The target was acyl carrier protein: MATTSTTLSKLRTVLTEHIGLDQQTVSGAGDSSLTELGVDSIGVIELEKELFEPHGVDMPEEAPTMTITQIAAYLDGATRSED

The starting binder was this nanobody, numbered sequentially along its chain: QVQLQESGGGLVQAGGSLRLSCAVSGSNFRAYLIGWYRQAPGKQREFVASILPEGFAAYRDSVKGRFTISRDNAKNTVYLQMNSLKPEDTAVYYCNALDVESVLRGEVEEYWGQGTQVTVSS

Computed backbone of the complex, before any changes:
């Protein structure tokens, strides 16, 4: 069963607007990790505050090494049941 | 195609422990983010924990430190170890498989088990 997801798009928006990554880099980076995109520990904290904390979900310890598609999948799983 | 079967639920006293199992049959076990969700009577189903094929896990804040999710890729099985159980943990617990690659396509392709009851008495 499949439904629509906008979570990867939201993640890309946080990466560009709150963390300051280049939009062209983020739009093509589905298989890139946060570390490969150059997100430092301050950026990881910002991601947690923007995307995880509002839902009461803890970010995985390994999040910097996860691809942004994997992070979006975690968020889809964690937030869809709350809606 | 993909089928999920939960087991391990039951009745325990507060402070007790249970271990839930989710057996996944069919192909592509390693393609899935496997998660546990729970639903108490009259409430919406809520996220509990999930785990990627690589073993990376995420938790609902209220269960972190008490619950541990793990997966055995050789047995196509995911476990939820629940310690320090509270009456508030009482619910039907469901296993879910979410195809990680579907998210790249803008979709959530997922499958659900039928649930197992966990009851924590005070």
């Amino acid at each position: 069963m499949a439904t629509t997801s906008t979570t990867l798009s939201k993640l890309r928006t946080v990466l560009t607007e709150h963390i300051g990554l280049d939009q062209q880099t983020v739009s093509g980076a589905g298989d890139s990790s946060l570390t490969e995109l150059g997100v430092d520990s301050i950026g990881v904290i910002e991601l947690e505050k923007e995307l995880f904390e509002p839902h009461g979900v803890d970010m995985p310890e390994e999040a910097p090494t996860m691809t942004i598609t994997q992070i979006a999948a975690y968020l889809d799983g964690a937030t869809r049941s709350e809606d | 195609q993909v089928q999920l079967q939960e087991s391990g639920g039951g009745l325990v006293q507060a402070g007790g422990s249970l271990r839930l199992s989710c057996a996944v049959s069919g192909s592509n076990f390693r393609a899935y983010l496997i998660g546990w969700y729970r639903q108490a009577p009259g409430k919406q189903r809520e996220f509990v924990a999930s785990i990627l094929p690589e073993g990376f896990a995420a938790y609902r804040d209220s269960v972190k430190g008490r619950f541990t999710i793990s997966r055995d890729n050789a047995k196509n099985t995911v476990y939820l170890q629940m310690n320090s159980l509270k009456p508030e943990d009482t619910a039907v617990y469901y296993c879910n498989a979410l195809d990680v690659e579907s998210v790249l396509r803008g979709e959530v392709e997922e499958y659900w088990g039928q649930g197992t009851q966990v009851t924590v008495s005070s």

All structures and binding effects below were computed rather than measured, and may be mistaken.

The first mutant combined S50M in CDR2 with E109L in CDR3. Ser50 had grazed the target's Tyr74, and Glu109 its Met1 and Ala2. Predicted binding was essentially unchanged, so the starting design remained the running best. Met50 packed against target Tyr74, Gly77 and Ala78, but Leu109 found no lasting partner and the binder's Leu52 lost target Gln70. Gains and losses may have cancelled.

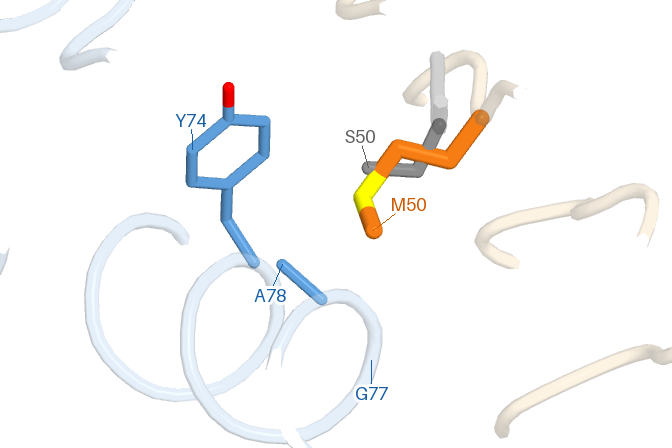
S50M beside target Tyr74, Gly77 and Ala78, with the old side chain gray, the new one orange and the target blue. The close-ups each come from a single predicted structure, whose polar contacts are dashed; the description keeps to bonds found in a majority of the models.

Next came Y59K and V108D. In CDR2, Tyr59 had brushed target Val57 and Asp58; in CDR3, Val108 had made a backbone hydrogen bond with target Thr3 and packed against Asp76 and Arg80. Predicted binding was sharply reduced, and no reliable pose emerged. A carboxylate beside target Asp76 may have been repelled, though Lys59 could also have contributed.

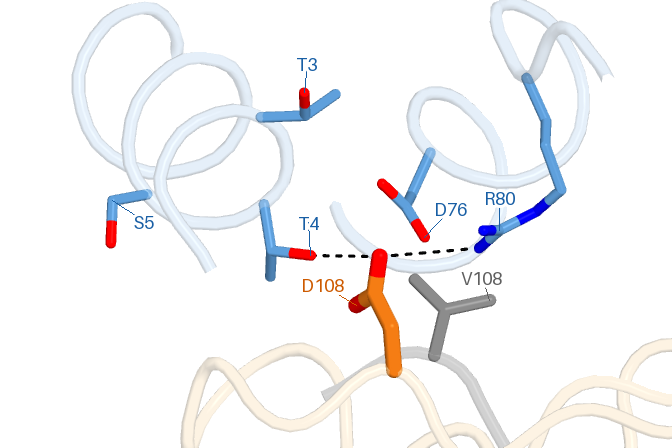
V108D near target Thr3, Ser5, Asp76 and Arg80.

L33I replaced a CDR1 leucine resting on target Ala73 and Tyr74, while L98S replaced a CDR3 leucine skirting Ala73, Asp76 and Gly77. The pair greatly reduced predicted binding and left the binder's placement uncertain. Reshaping one leucine and shrinking the other perhaps removed nonpolar cover from this target helix.

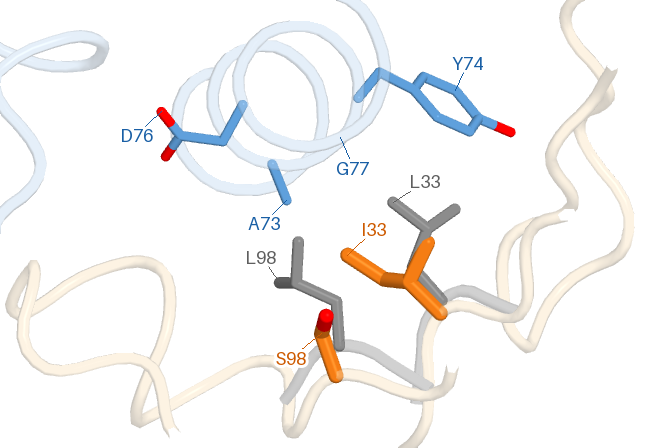
L33I and L98S laid onto the earlier pose, with target Ala73, Tyr74, Asp76 and Gly77.

Another mutant paired L33M, at the same contact with target Ala73 and Tyr74, with S50I, which had only grazed Tyr74. Predicted binding was reduced. Met33 kept both partners and Ile50 packed against Tyr74. The binder's Tyr37 gained target Arg80, while its Val100 lost Gln70. These small shifts offered no clear explanation.

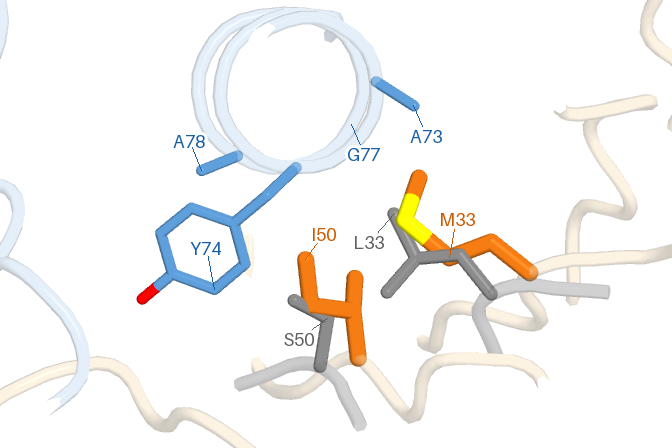
L33M and S50I with target Ala73, Tyr74, Gly77 and Ala78.

L52I and A57P both lay in CDR2. Leu52 had packed against target Met66, Gln70 and Tyr74, and the backbone of Ala57 had hydrogen-bonded to Tyr74. Predicted binding was improved, making this mutant the running best. Ile52 gave up Gln70, kept its other partners and added a backbone hydrogen bond to Tyr74, whereas Pro57 lost that bond and made only glancing contacts. Both residues restrict backbone motion, so together they may have steadied the loop.

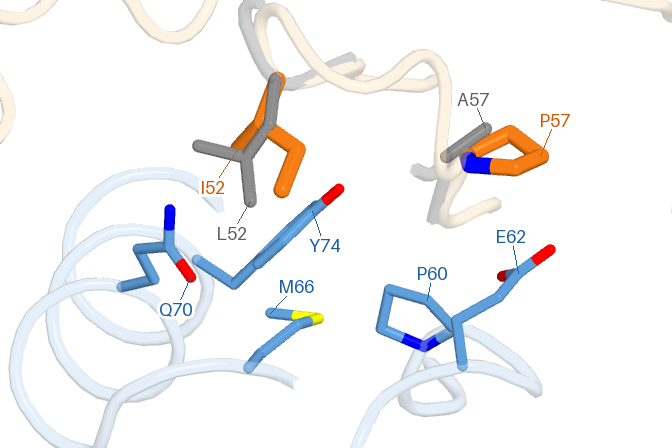
L52I and A57P near target Pro60, Glu62, Met66, Gln70 and Tyr74.

On that background, V108A and E110R altered CDR3. Val108 had bonded to the backbone of target Thr3 and lain against Ser5, Asp76 and Arg80; Glu110 had formed a salt bridge with Arg80. The result was a steep reduction in predicted binding. Neither new residue held a steady contact, and binder residues Phe47, Tyr59 and Leu98 also lost interactions. Alanine probably covered too little surface, and Arg110 would be expected to repel Arg80.

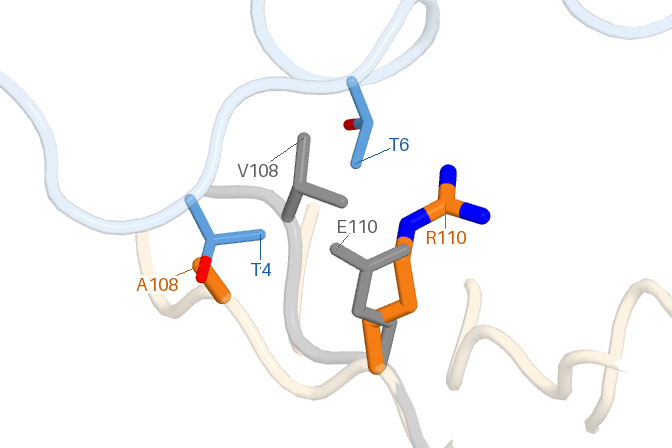
V108A and E110R near target Thr4 and Thr6, with the old binder laid onto the new pose.

V100S and V108R replaced two CDR3 valines, the first packed against target Gln70 and Ala73, the second against Ser5, Asp76 and Arg80. Predicted binding was heavily reduced, with no dependable pose. Serine may have surrendered useful nonpolar packing, while arginine brought bulk and positive charge near target Arg80.

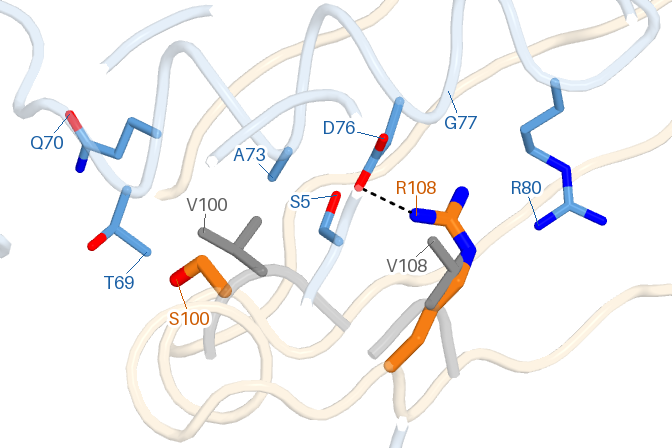
V100S and V108R with target Ser5, Gln70, Ala73, Asp76 and Arg80.

V108H tested the valine beside target Thr3, Ser5, Asp76 and Arg80 on its own. This replacement reduced predicted binding. His108 hydrogen-bonded to Asp76 and Arg80, but the backbone bond to Thr3 disappeared, as did that between binder Gly106 and target Ser5. Binder Ile52 also lost target Met66. Compact valine apparently supported the pairing of CDR3 with the target's N-terminal segment, which the new polar bonds did not make up for.

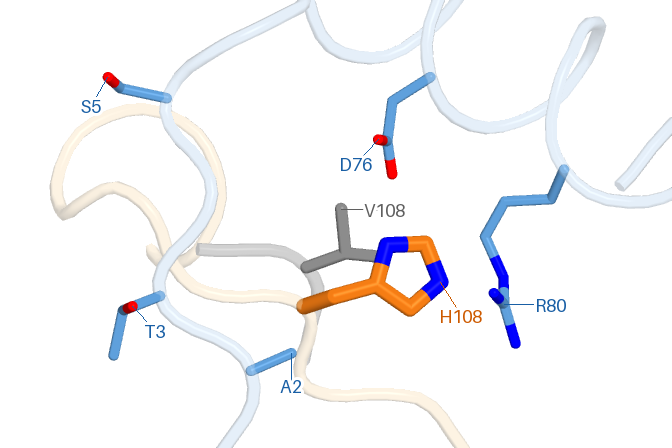
V108H among target Ala2, Thr3, Ser5, Asp76 and Arg80.

E107Q and E110W removed two CDR3 acids. Glu107 had lightly touched target Ala2, Thr3 and Ser5, and Glu110 had paired with Arg80. Predicted binding was strongly reduced, and the complex could not be modelled with confidence. Losing the salt bridge was a plausible cause, although the replacements were not separated.

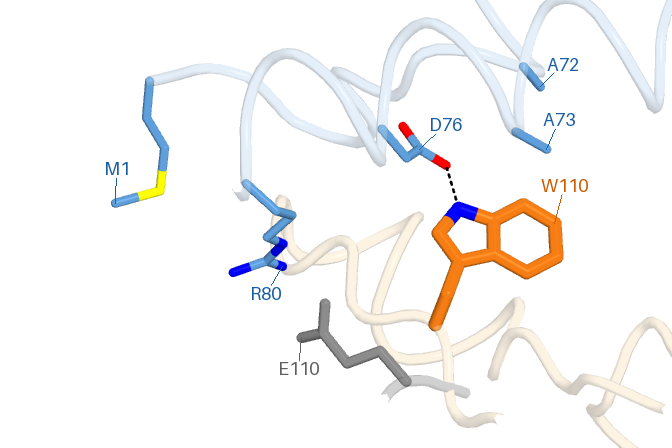
E110W with target Met1, Asp76 and Arg80.

L33W and I52T changed two neighbours of target Tyr74. Leu33 had also touched target Ala73, and Ile52 had touched Met66. A large reduction in predicted binding followed, without a trustworthy pose. Tryptophan may have crowded the helix, and the smaller, polar threonine may have covered Tyr74 poorly.

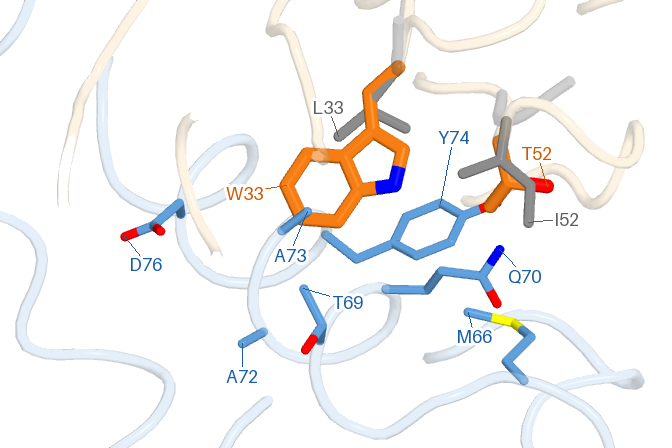
L33W and I52T laid onto the earlier pose, near target Met66, Ala73 and Tyr74.

L33I returned, this time with A58L in CDR2. Leu33 had rested on target Ala73 and Tyr74, and Ala58 on Pro60 and Tyr74. Predicted binding was reduced. Ile33 retained both partners, and Leu58 additionally reached target Phe52 and Val57. Wider contact did not imply a better fit: leucine may have been too bulky at 58, or isoleucine the less suitable shape at 33.

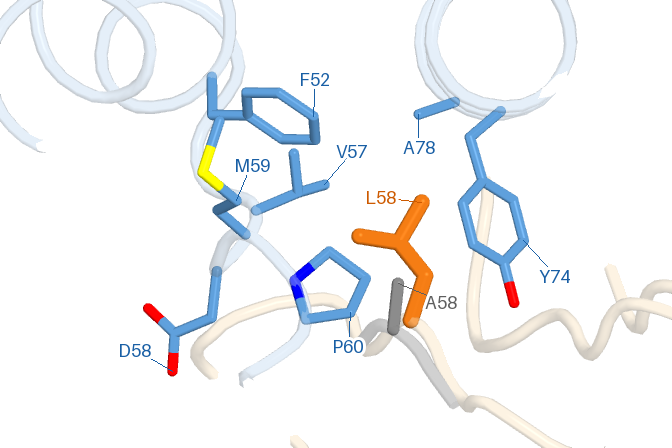
A58L with target Phe52, Val57, Pro60 and Tyr74.

E54F replaced a CDR2 glutamate hydrogen-bonded to target Gln70, and V103P a CDR3 valine lying on Ala72 and Ala73. Together they reduced predicted binding severely and gave no convincing pose. Phenylalanine could not supply that side-chain bond, and proline may have distorted CDR3.

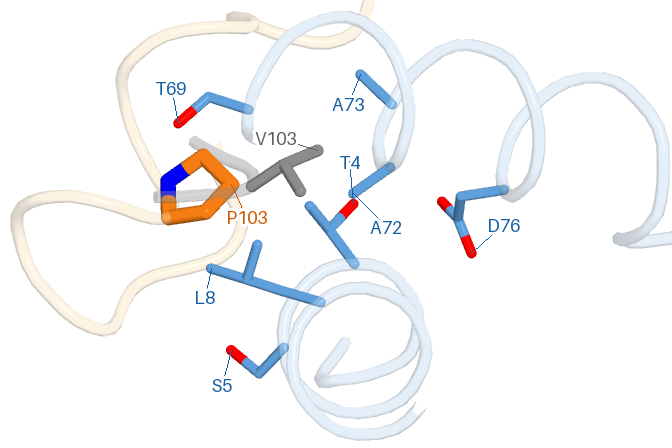
V103P near target Thr69, Ala72, Ala73 and Asp76.

The next replacements were I52V and V100F. Ile52 had contacted target Met66 and Tyr74, and Val100 had covered Gln70 and Ala73. For this mutant, predicted binding was reduced. Val52 touched only Gln70, while Phe100 extended to target Thr69, as did binder Val103 and Leu104. Binder Phe47, Ala58 and Tyr59 lost contacts with target Val57, Pro60 and Asp58, respectively, suggesting that the binder had tilted away from that loop.

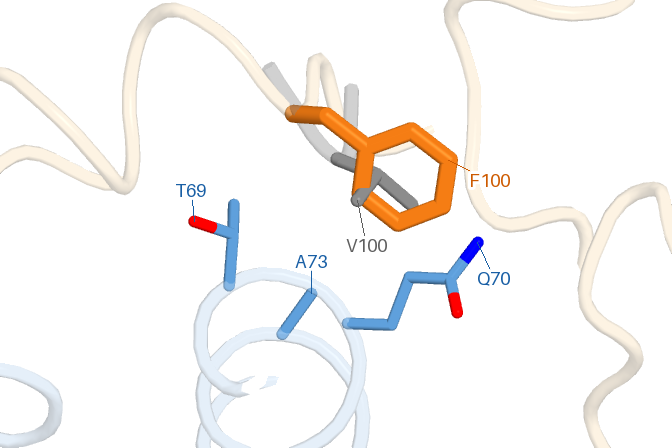
V100F against target Thr69, Gln70 and Ala73.

L104Q and E110D both fell in CDR3. Leu104 had made only faint contact with target Leu8, Gly30 and Thr69, while Glu110 held the salt bridge to Arg80. With these, predicted binding was improved, and the mutant became the running best. Gln104 hydrogen-bonded to target Asp31 and Thr69; Asp110 kept the salt bridge and made a backbone bond with Met1. An amide probably suited this polar edge, and the shorter acid may have settled the end of the loop.

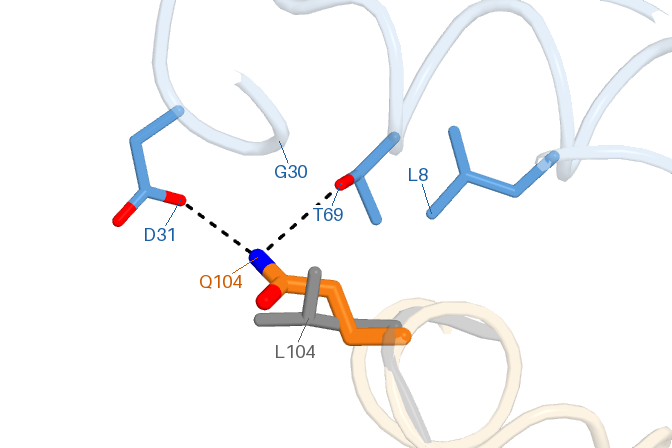
L104Q with target Leu8, Gly30, Asp31 and Thr69.

P53A replaced a CDR2 proline that had no persistent target contact. It improved predicted binding and was carried forward. Ala53 made no steady contact either, but binder Phe47 gained packing with target Gly77, while binder Lys64 lost packing with Asp58. The contacts did not explain the gain; releasing proline's constraint may have let CDR2 relax.

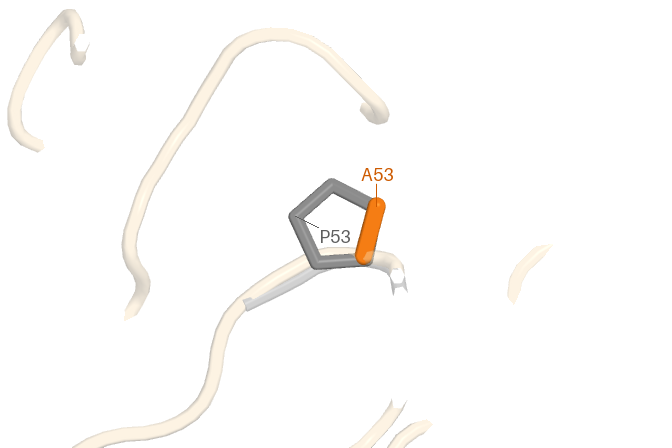
P53A, with no target residue close enough to draw.

A58F and V108P replaced the alanine against target Pro60 and Tyr74 and the valine beside Thr3, Ser5, Asp76 and Arg80. Predicted binding was greatly reduced. Phe58 additionally reached target Phe52, Val57, Met59 and Met66, but Pro108 kept only Asp76, and binder Tyr37 and Phe47 lost packing with target Arg80 and Gly77, respectively. Proline, lacking a backbone NH, probably disrupted the pairing with Thr3, and phenylalanine may have wedged the surfaces apart.

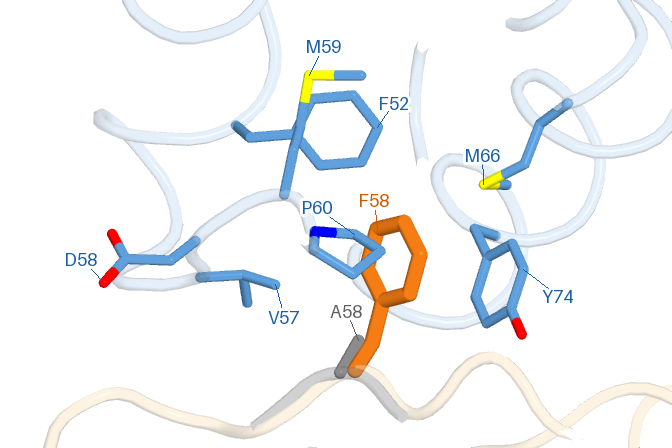
A58F among target Phe52, Val57, Met59, Pro60, Met66 and Tyr74.

The best design overall carried L52I, P53A, A57P, L104Q and E110D. Its predicted binding was greatly improved over the start, and its interface was modelled with confidence.

Its sequence was: QVQLQESGGGLVQAGGSLRLSCAVSGSNFRAYLIGWYRQAPGKQREFVASIIAEGFPAYRDSVKGRFTISRDNAKNTVYLQMNSLKPEDTAVYYCNALDVESVQRGEVEDYWGQGTQVTVSS

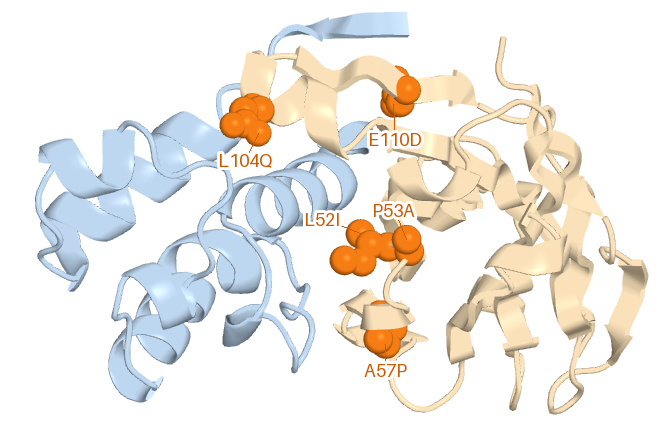
The final complex, with the target pale blue, the binder pale orange and the changed side chains as orange spheres.

The predictions favored modest nonpolar side chains along the target's C-terminal helix: binder Leu33, Ile52 and Ala58 around target Tyr74, and Val100 and Val103 over Ala73. Framework Tyr37 and Phe47 covered target Gly77, though neither was varied. In CDR3, the favored pattern was valine at 108, backbone pairing with target Met1, Thr3 and Ser5, and an acid at 110 facing Arg80. Polar residues suited the edges, with binder Gln104 bonding to target Asp31 and Thr69, and Glu54 to Gln70. Alanine was preferred to proline at binder position 53.

The predictions argued against replacing Val108, removing the negative charge at 110, shrinking Ile52, altering Leu33 or enlarging Ala58, even when contacts multiplied. Only the preferences at 53 and 108 rested on single replacements; the others were inferred from pairs or from modelled contacts.